The binder covered a largely helical face of a bacterial DUF2249 domain-containing protein. Exposed prolines and hydrophobic side chains lay in the middle of this surface, with acidic and basic residues around them. The binder was an antibody Fv, made up of a heavy variable domain (VH) and a light variable domain (VL).

Target sequence: MALRWVESMNEIQLDNRGLHPPEPMIRILEALDNMNGPGKLTAIMERQPRFLFPELETRGLRYTCEPNGEGYLLTVERDA

Starting Fv: VH: EVQLVQSGAEVKKPGASVKVSCKASGYSITIGFFHWVRQAPGQGLEWMGRIDPRDGDTNYAQKFQGRVTMTRDTSISTAYMELSRLRSDDTAVYYCARFQLYYWGQGTLVTVSS VL: QSVLTQPPSVSEAPRQRVTISCSGSSSKFADDDVHWYQQLPGKAPKLLIYYDDERAAGVSDRFSGSKSGTSASLAISGLQSEDEADYYCAASDSSFKHLVFGGGTKLTVL

Predicted structure:
């Protein structure tokens, strides 16, 4: 009997607090490039990762970046 | 940890072409745009264009349309800028830059003289 | 296509404050993002301010940026001799696929 993972379980969580641009963008893009299949990335940010947004748009990814406490929560989704 | 190392200085005659390389390290070449910026002696910065290394998509400044070609080779983490039909006013330091011009290469002097 | 106009030079005494202006030639400048670069003699440019008013990593809070309408400004307070450099504004579209530099401003600290 083989165990199989649930394909909808691609989920990456990053904590980018304490980092300065462009490092949060680099970590996020690297994680997205290594994601296999559909999934979601969330990242805790101190500032809006504004250098990132053009890269996400070029990649056709959906994202939101909303205030969350003293910082921001970024959510990036890749569809099937 | 991010480094951009450019090819060495070149001397060219008018009418020739030059191809400058920019080797990236620290992260995959597919992470972030490459931009090319030049600076003639004693002059200001001049944006030439950018390439998305993932798919090779480019945008060039209008001044360089038809003379500039930007390419990349992902297998060796290297971006290229080629400028054709050189003239003396193309003498400049040529820079590559990444991540919306956050990191810069050391520059490549191209001298165009008869 | 936009032209960015900067004063060719500015000067001010040590410990004082200076501003460097950057003016766009078209109404589209209001929709662009403005970035500022410092270039020390013989060096590659260094990012100071991005997206109008955000400081890059390691940049002193003596540097600040602002933008209103067709004009942007870089302010440097507490001037030091090490601030003598050329300063460039740049404007980018929202997708960062096109960019233009201003002509640059030479700062002298007298």

All structures were computed, and every statement about binding is a prediction drawn from the modeled interface, not a measurement. Numbering runs sequentially along each chain and follows no antibody convention. Binder residues are marked VH or VL, and unmarked residues belong to the target.

In the starting model, VH CDR-H3 lay across Pro21, Pro22, Met25, Ile26 and Phe51. VH Ile31 rested on Ile26, Leu29 and Glu30, and VH Phe33 met Glu55. VL Asp33 and VL Glu54 formed salt bridges with Arg50 and Arg47, respectively. This design served as the first lead.

In round 1, the VH Asp57→Gln variant was built from the current lead and was predicted to be the weaker binder. The aspartate, in CDR-H2, had made no consistent contact with the target, and the variant could not be placed with confidence. The contacts therefore offered no explanation, and the change was dropped.

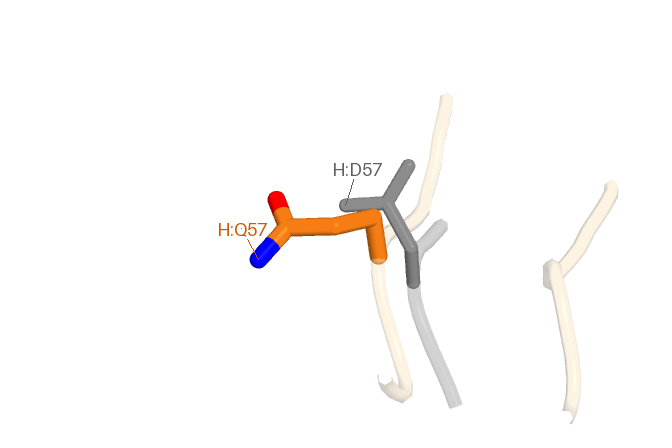
VH Asp57→Gln, with no target residue near enough to draw; close-ups show the old side chain in gray, the new one in orange and target residues in blue. Each close-up shows one of several predicted models, with close polar atoms joined by dashes; a bond that most other predictions lack is treated as absent in the text.

In round 2, incorporating VH Phe99→Tyr and VH Tyr102→Glu left the predicted affinity about the same. Within CDR-H3, VH Tyr99 kept Pro22 and Ile26 but lost Met25. VH Glu102 only grazed Pro21, where the tyrosine had hydrogen-bonded to the backbone and lain against Pro21, Pro22 and Phe51. VH Phe33 also lost Glu55. A new salt bridge between VL Glu54 and Arg50 may have offset these losses. Neither change was kept.

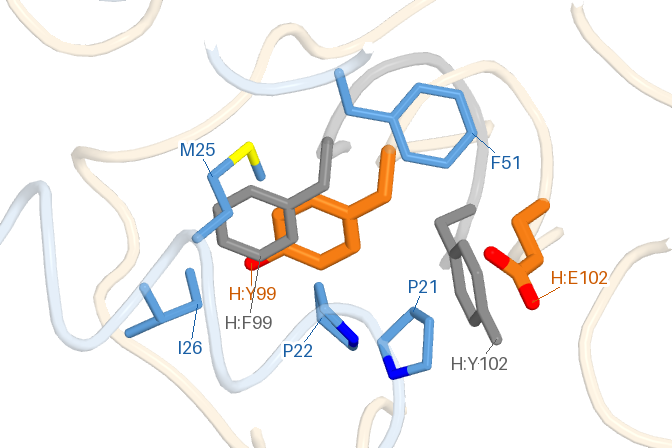
VH Phe99→Tyr and VH Tyr102→Glu beside Pro21, Pro22, Met25, Ile26 and Phe51.

With VL Phe96→Arg, in round 3, the modeled complex became far more stable. The phenylalanine in CDR-L3 had rested on Pro54, whereas the arginine sat near Arg50, a pairing of like charges that could hardly explain the gain. The likelier source was a shift in the pose: VH Phe33 now reached Pro54 and Thr58, and VH Asp52 hydrogen-bonded to Thr58, although VH Tyr102 slipped off Pro21. This variant became the current lead.

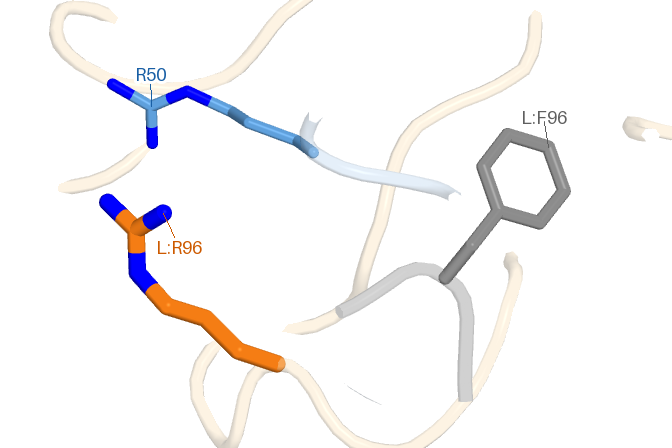
VL Phe96→Arg near Arg50, with the old binder laid onto the new pose.

Round 4 paired VH Ile31→Asp with VL Leu99→Ile, which seemed to hurt predicted binding badly. In the lead, VH Ile31 of CDR-H1 touched Leu29 and Glu30, and VL Leu99 of CDR-L3 touched Phe51. The variant had no reliable pose. A carboxylate would plausibly be unwelcome between a leucine and a glutamate, but the two changes could not be judged separately, and both were discarded.

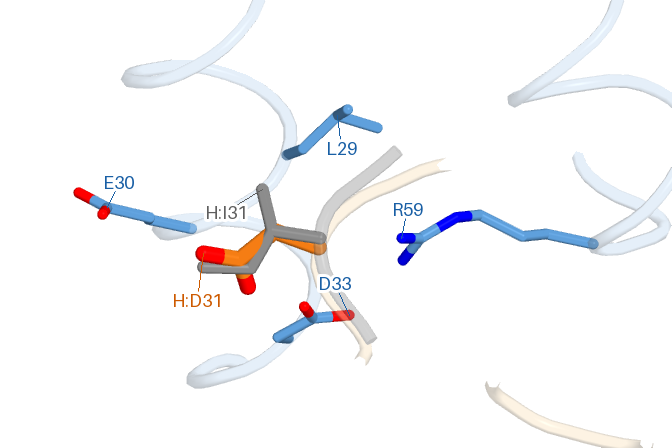
VH Ile31→Asp beside the target's Leu29, Glu30, Asp33 and Arg59.

In the VL Asp33→Lys mutant of round 5, predicted binding was greatly diminished. The aspartate in CDR-L1 had lain against Arg50 and formed a salt bridge with it. The model found no convincing placement for the variant, but reversing the charge presumably turned attraction into repulsion. The aspartate stayed.

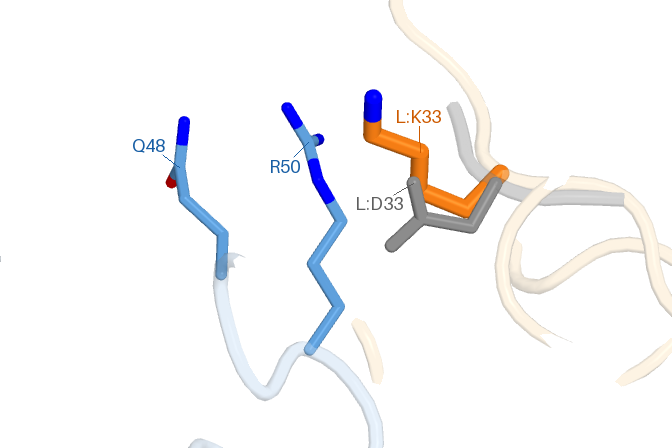
VL Asp33→Lys near Gln48 and Arg50, with the variant laid onto the earlier design's pose.

The VH Phe99→Leu variant, made in round 6, was expected to bind more weakly than the current lead. The leucine kept the ring's contacts with Pro22 and Ile26 and added Met25, while VH Arg54 gained a salt bridge to the target's Asp33. These contacts did not account for the decline. A flat ring may simply fit the patch better than a smaller, branched side chain, and the phenylalanine was retained.

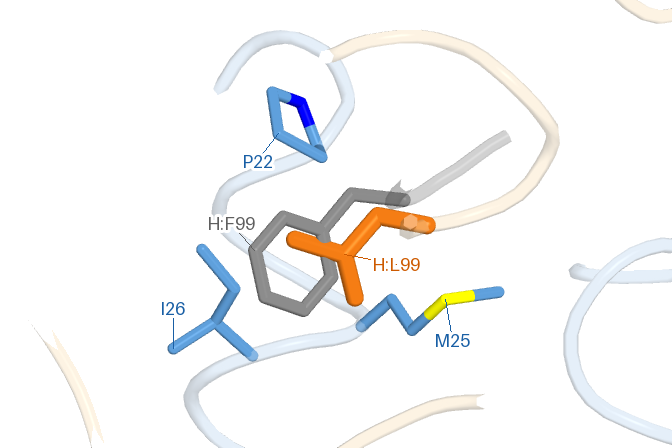
VH Phe99→Leu against Pro22, Met25 and Ile26.

Introducing VH Asp57→Gly and VH Phe99→His in round 7 sharply reduced the predicted affinity. VH Asp57 had only brushed Thr58, while VH Phe99 had covered Pro22 and Ile26, and no dependable pose emerged without them. Histidine is rather polar for that patch, and glycine might have loosened CDR-H2, so either could have been responsible. The pair was rejected.

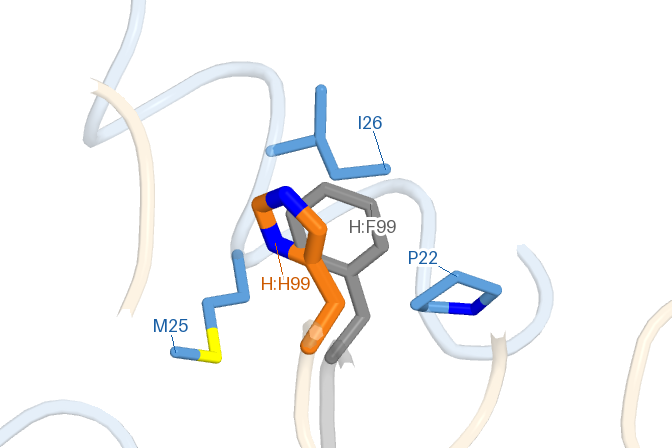
VH Phe99→His beside Pro22, Met25 and Ile26.

When the binder acquired VH Phe33→Lys and VH Tyr102→Asp in round 8, the complex was predicted to be far less stable. VH Phe33, in CDR-H1, had spanned Pro54, Glu55 and Thr58, with a backbone hydrogen bond to Glu55, and VH Tyr102 had rested on Pro22. The variant's pose was uncertain. Because an acid at VH 102 had been tolerated in round 2, suspicion fell more on the loss of VH Phe33, though that was not tested alone. The lead stood.

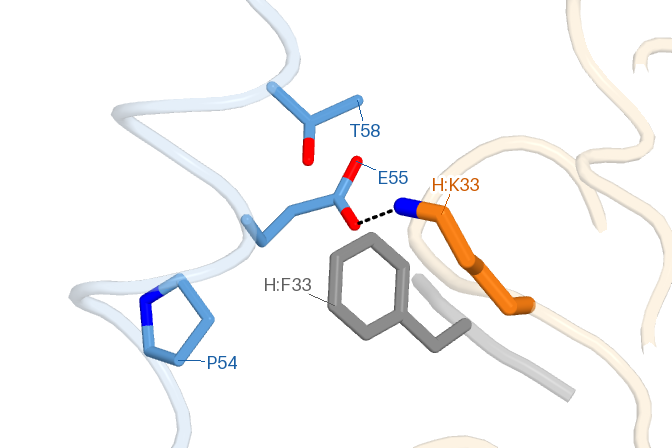
VH Phe33→Lys beside Pro54, Glu55 and Thr58.

VL Asp31→Ser, in round 9, seemed not to matter for predicted binding. Both residues made the same backbone hydrogen bond to Arg50 from CDR-L1. This suggested that the charge was dispensable here, in contrast to VL Asp33 just along the loop. The serine offered no advantage and was not adopted.

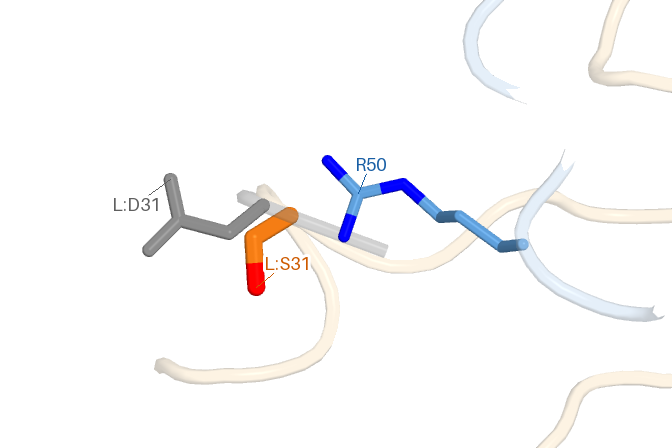
VL Asp31→Ser next to Arg50.

In round 10, the VH Tyr102→Trp mutant preserved binding at about the same predicted level. The larger ring touched Pro21 and Phe51 as well as Pro22. Elsewhere, contacts were traded: VL Tyr51 gained a hydrogen bond to the Arg50 backbone but left Arg47, and VL Asp31 lost its bond to Arg50. Broader coverage at this position evidently brought no net benefit, so the tyrosine remained.

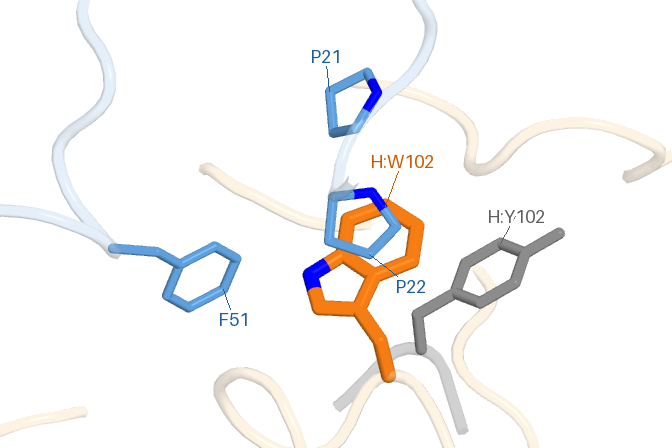
VH Tyr102→Trp against Pro21, Pro22 and Phe51.

Round 11 built VH Phe33→Arg and VL His35→Phe into the current lead, giving a weaker binder in the model. The arginine formed a salt bridge with Glu55 but gave up the ring's packing on Pro54, Glu55 and Thr58 and the backbone hydrogen bond. VH Asp52 lost its bond to Thr58 as well. In CDR-L1, VL Phe35 touched Phe51 as the histidine had. The ion pair probably failed to repay the lost packing, although the VL change may have contributed. Neither was carried forward.

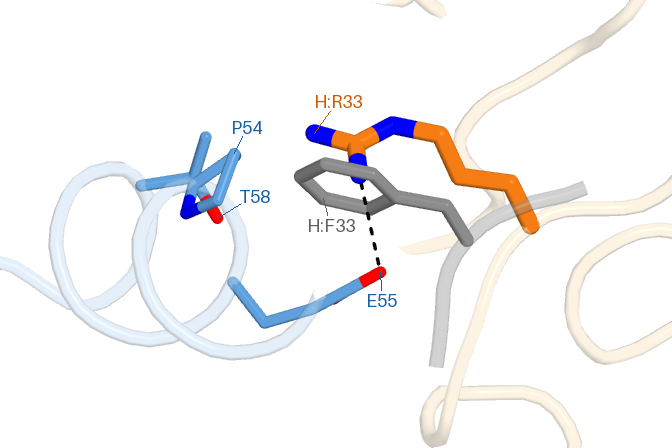
VH Phe33→Arg beside Pro54, Glu55 and Thr58.

Incorporating VH Asp52→Arg and VL Asp33→Asn in round 12 lowered the computed affinity severely. In CDR-H2, the hydrogen bond to Thr58 dwindled to a glancing contact, and VL Asn33 found no steady partner in place of the Arg50 salt bridge. VH Phe33 also lost Pro54 and its bond to Glu55. With polar anchors gone from both chains, the cost could not be assigned to either change, and both were set aside.

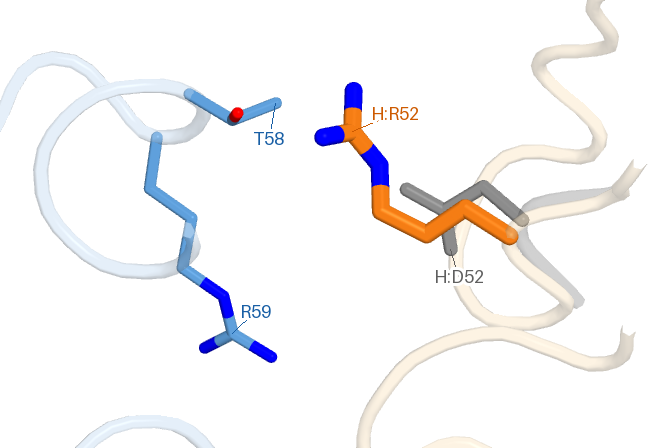
VH Asp52→Arg near Thr58 and Arg59, with the old binder laid onto the new pose.

With VL Arg96→Met, in round 13, the complex was expected to be much less stable. Methionine removed the like charge beside Arg50, yet the variant had no trustworthy pose. The gain in round 3 thus seemed to require more than removing a bulky ring. Arginine outperformed both hydrophobic residues tried here, for reasons its own contacts did not reveal, and it was kept.

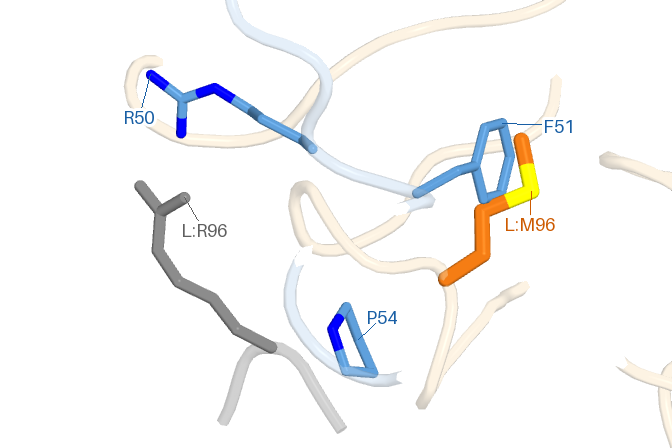
VL Arg96→Met near Arg50, Phe51 and Pro54, with the variant laid onto the earlier design's pose.

In round 14, VH Ile31→Phe appeared to do serious harm to modeled binding. The isoleucine had touched Leu29 and Glu30, whereas the ring lay against Glu30 and the target's Asp33. Apparently too large for the space beside Leu29, it had exchanged a hydrophobic partner for an acidic one. The change was dropped.

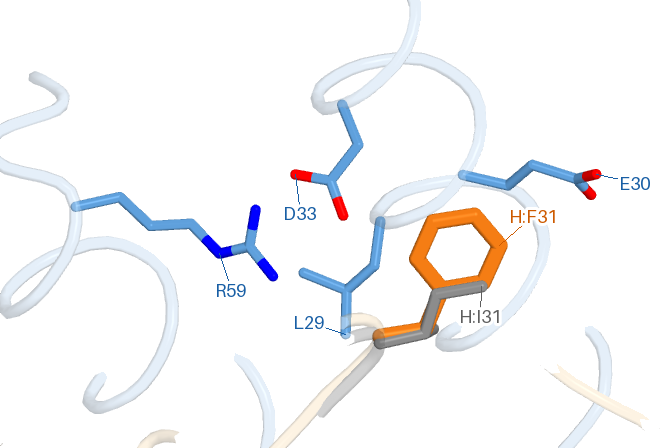
VH Ile31→Phe among the target's Leu29, Glu30, Asp33 and Arg59.

The round 15 mutant carried VH Phe33→Met and VL Tyr50→Gln, and its predicted binding was diminished. Methionine held on to Glu55 but lost Pro54, Thr58 and the backbone hydrogen bond. At the framework position, VL Gln50 kept Pro21 and added Phe51, while neighboring VL residues loosened their hold on Arg50. The result was consistent with a preference for a ring at VH 33, but again did not isolate it. The lead was unchanged.

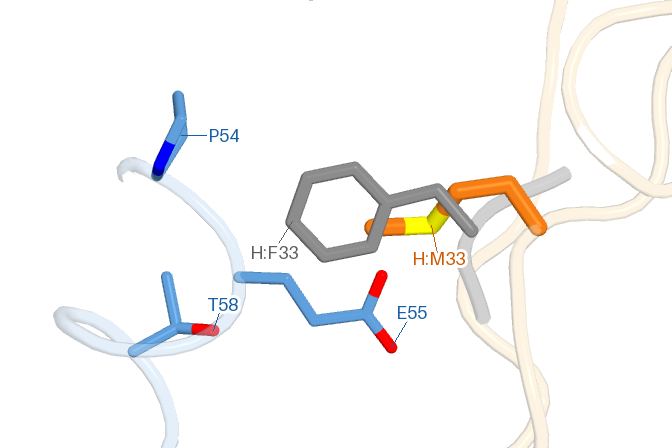
VH Phe33→Met beside Pro54, Glu55 and Thr58.

The VH Asp52→Asn variant of round 16 was predicted to be a far weaker binder than the current lead. Although nearly the same size as aspartate, asparagine lost the hydrogen bond to Thr58 and scarcely touched it. VL Asp31 also lost Arg50, and VL Leu99 lost Phe51. The carboxylate, a stronger hydrogen-bond acceptor than the amide, probably helped fix the whole pose, which would also fit round 12. The aspartate was retained.

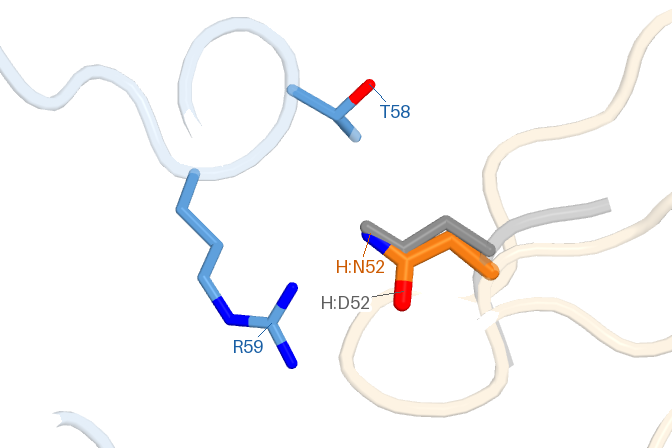
VH Asp52→Asn near Thr58 and Arg59.

In round 17, introducing VH Ile31→Leu raised the predicted affinity. Leucine kept the contacts with Leu29 and Glu30 and added a backbone hydrogen bond to Arg59. Moving the branch point one carbon away from the main chain may have let the loop settle closer, without the bulk of phenylalanine or the charge of aspartate. This variant became the current lead.

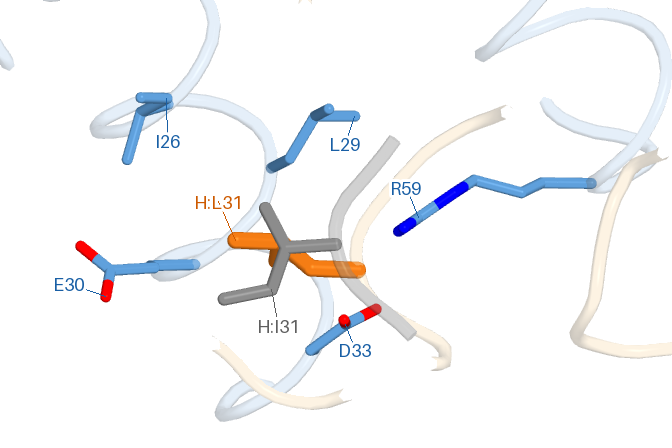
VH Ile31→Leu among the target's Ile26, Leu29, Glu30, Asp33 and Arg59.

Once the binder acquired VL His35→Trp and VL Ala56→His in round 18, the modeled complex was more stable. The tryptophan reached Pro21 in addition to Phe51. In CDR-L2, the alanine had only skimmed His20 and Pro21, but the histidine lay against His20 and hydrogen-bonded to the Pro21 backbone. VL Tyr50 also gained packing and a hydrogen bond with His20, while VL Tyr51 left Pro49. The larger side chains seemed to fill space around this target loop, though their separate shares were unknown. Both were kept.

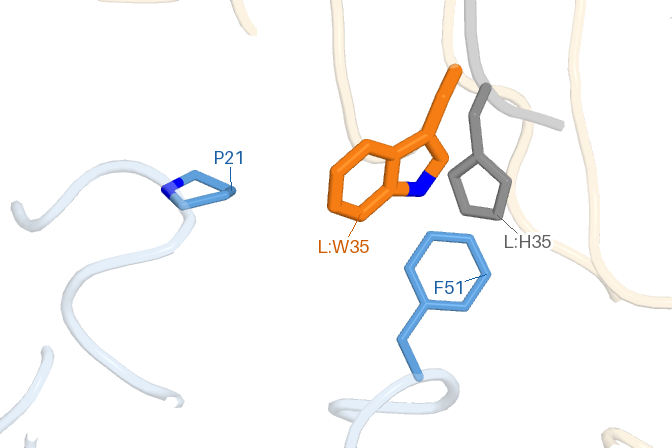
VL His35→Trp against Pro21 and Phe51.

That variant was the best design overall, combining VH Ile31→Leu with VL His35→Trp, VL Ala56→His and VL Phe96→Arg. It had a confidently modeled interface and was predicted to bind far better than the starting Fv.

Final Fv: VH: EVQLVQSGAEVKKPGASVKVSCKASGYSITLGFFHWVRQAPGQGLEWMGRIDPRDGDTNYAQKFQGRVTMTRDTSISTAYMELSRLRSDDTAVYYCARFQLYYWGQGTLVTVSS VL: QSVLTQPPSVSEAPRQRVTISCSGSSSKFADDDVWWYQQLPGKAPKLLIYYDDERHAGVSDRFSGSKSGTSASLAISGLQSEDEADYYCAASDSSRKHLVFGGGTKLTVL

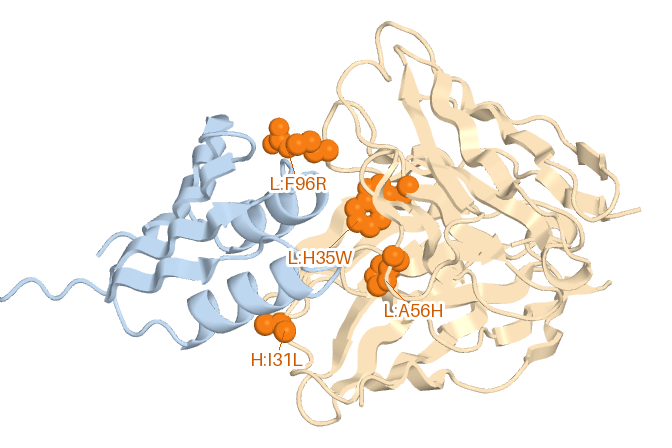
The whole final complex, with the target in pale blue, the binder in pale orange and the side chains that differ from the start as orange spheres.

For this target, the predictions favored hydrophobic side chains matched to the shape of each patch. These were phenylalanine at VH 99 over Pro22, Met25 and Ile26, leucine at VH 31 beside Leu29 and, on evidence from paired changes, phenylalanine at VH 33 across Pro54, Glu55 and Thr58. The loop bearing His20 and Pro21 favored VL Trp35 and VL His56 together. The polar anchors were an aspartate at VH 52 for Thr58 and another at VL 33 for Arg50. Arginine was preferred at VL 96 despite its like-charged neighbor, while VL 31 and VH 102 allowed some latitude.

The predictions argued against removing or reversing either anchoring charge, placing a bulky ring or probably an acid at VH 31, and giving up the rings at VH 33 or VH 99. They also disfavored the hydrophobic residues tried at VL 96 and the replacement of VH Asp57, even though it made little direct contact with the target.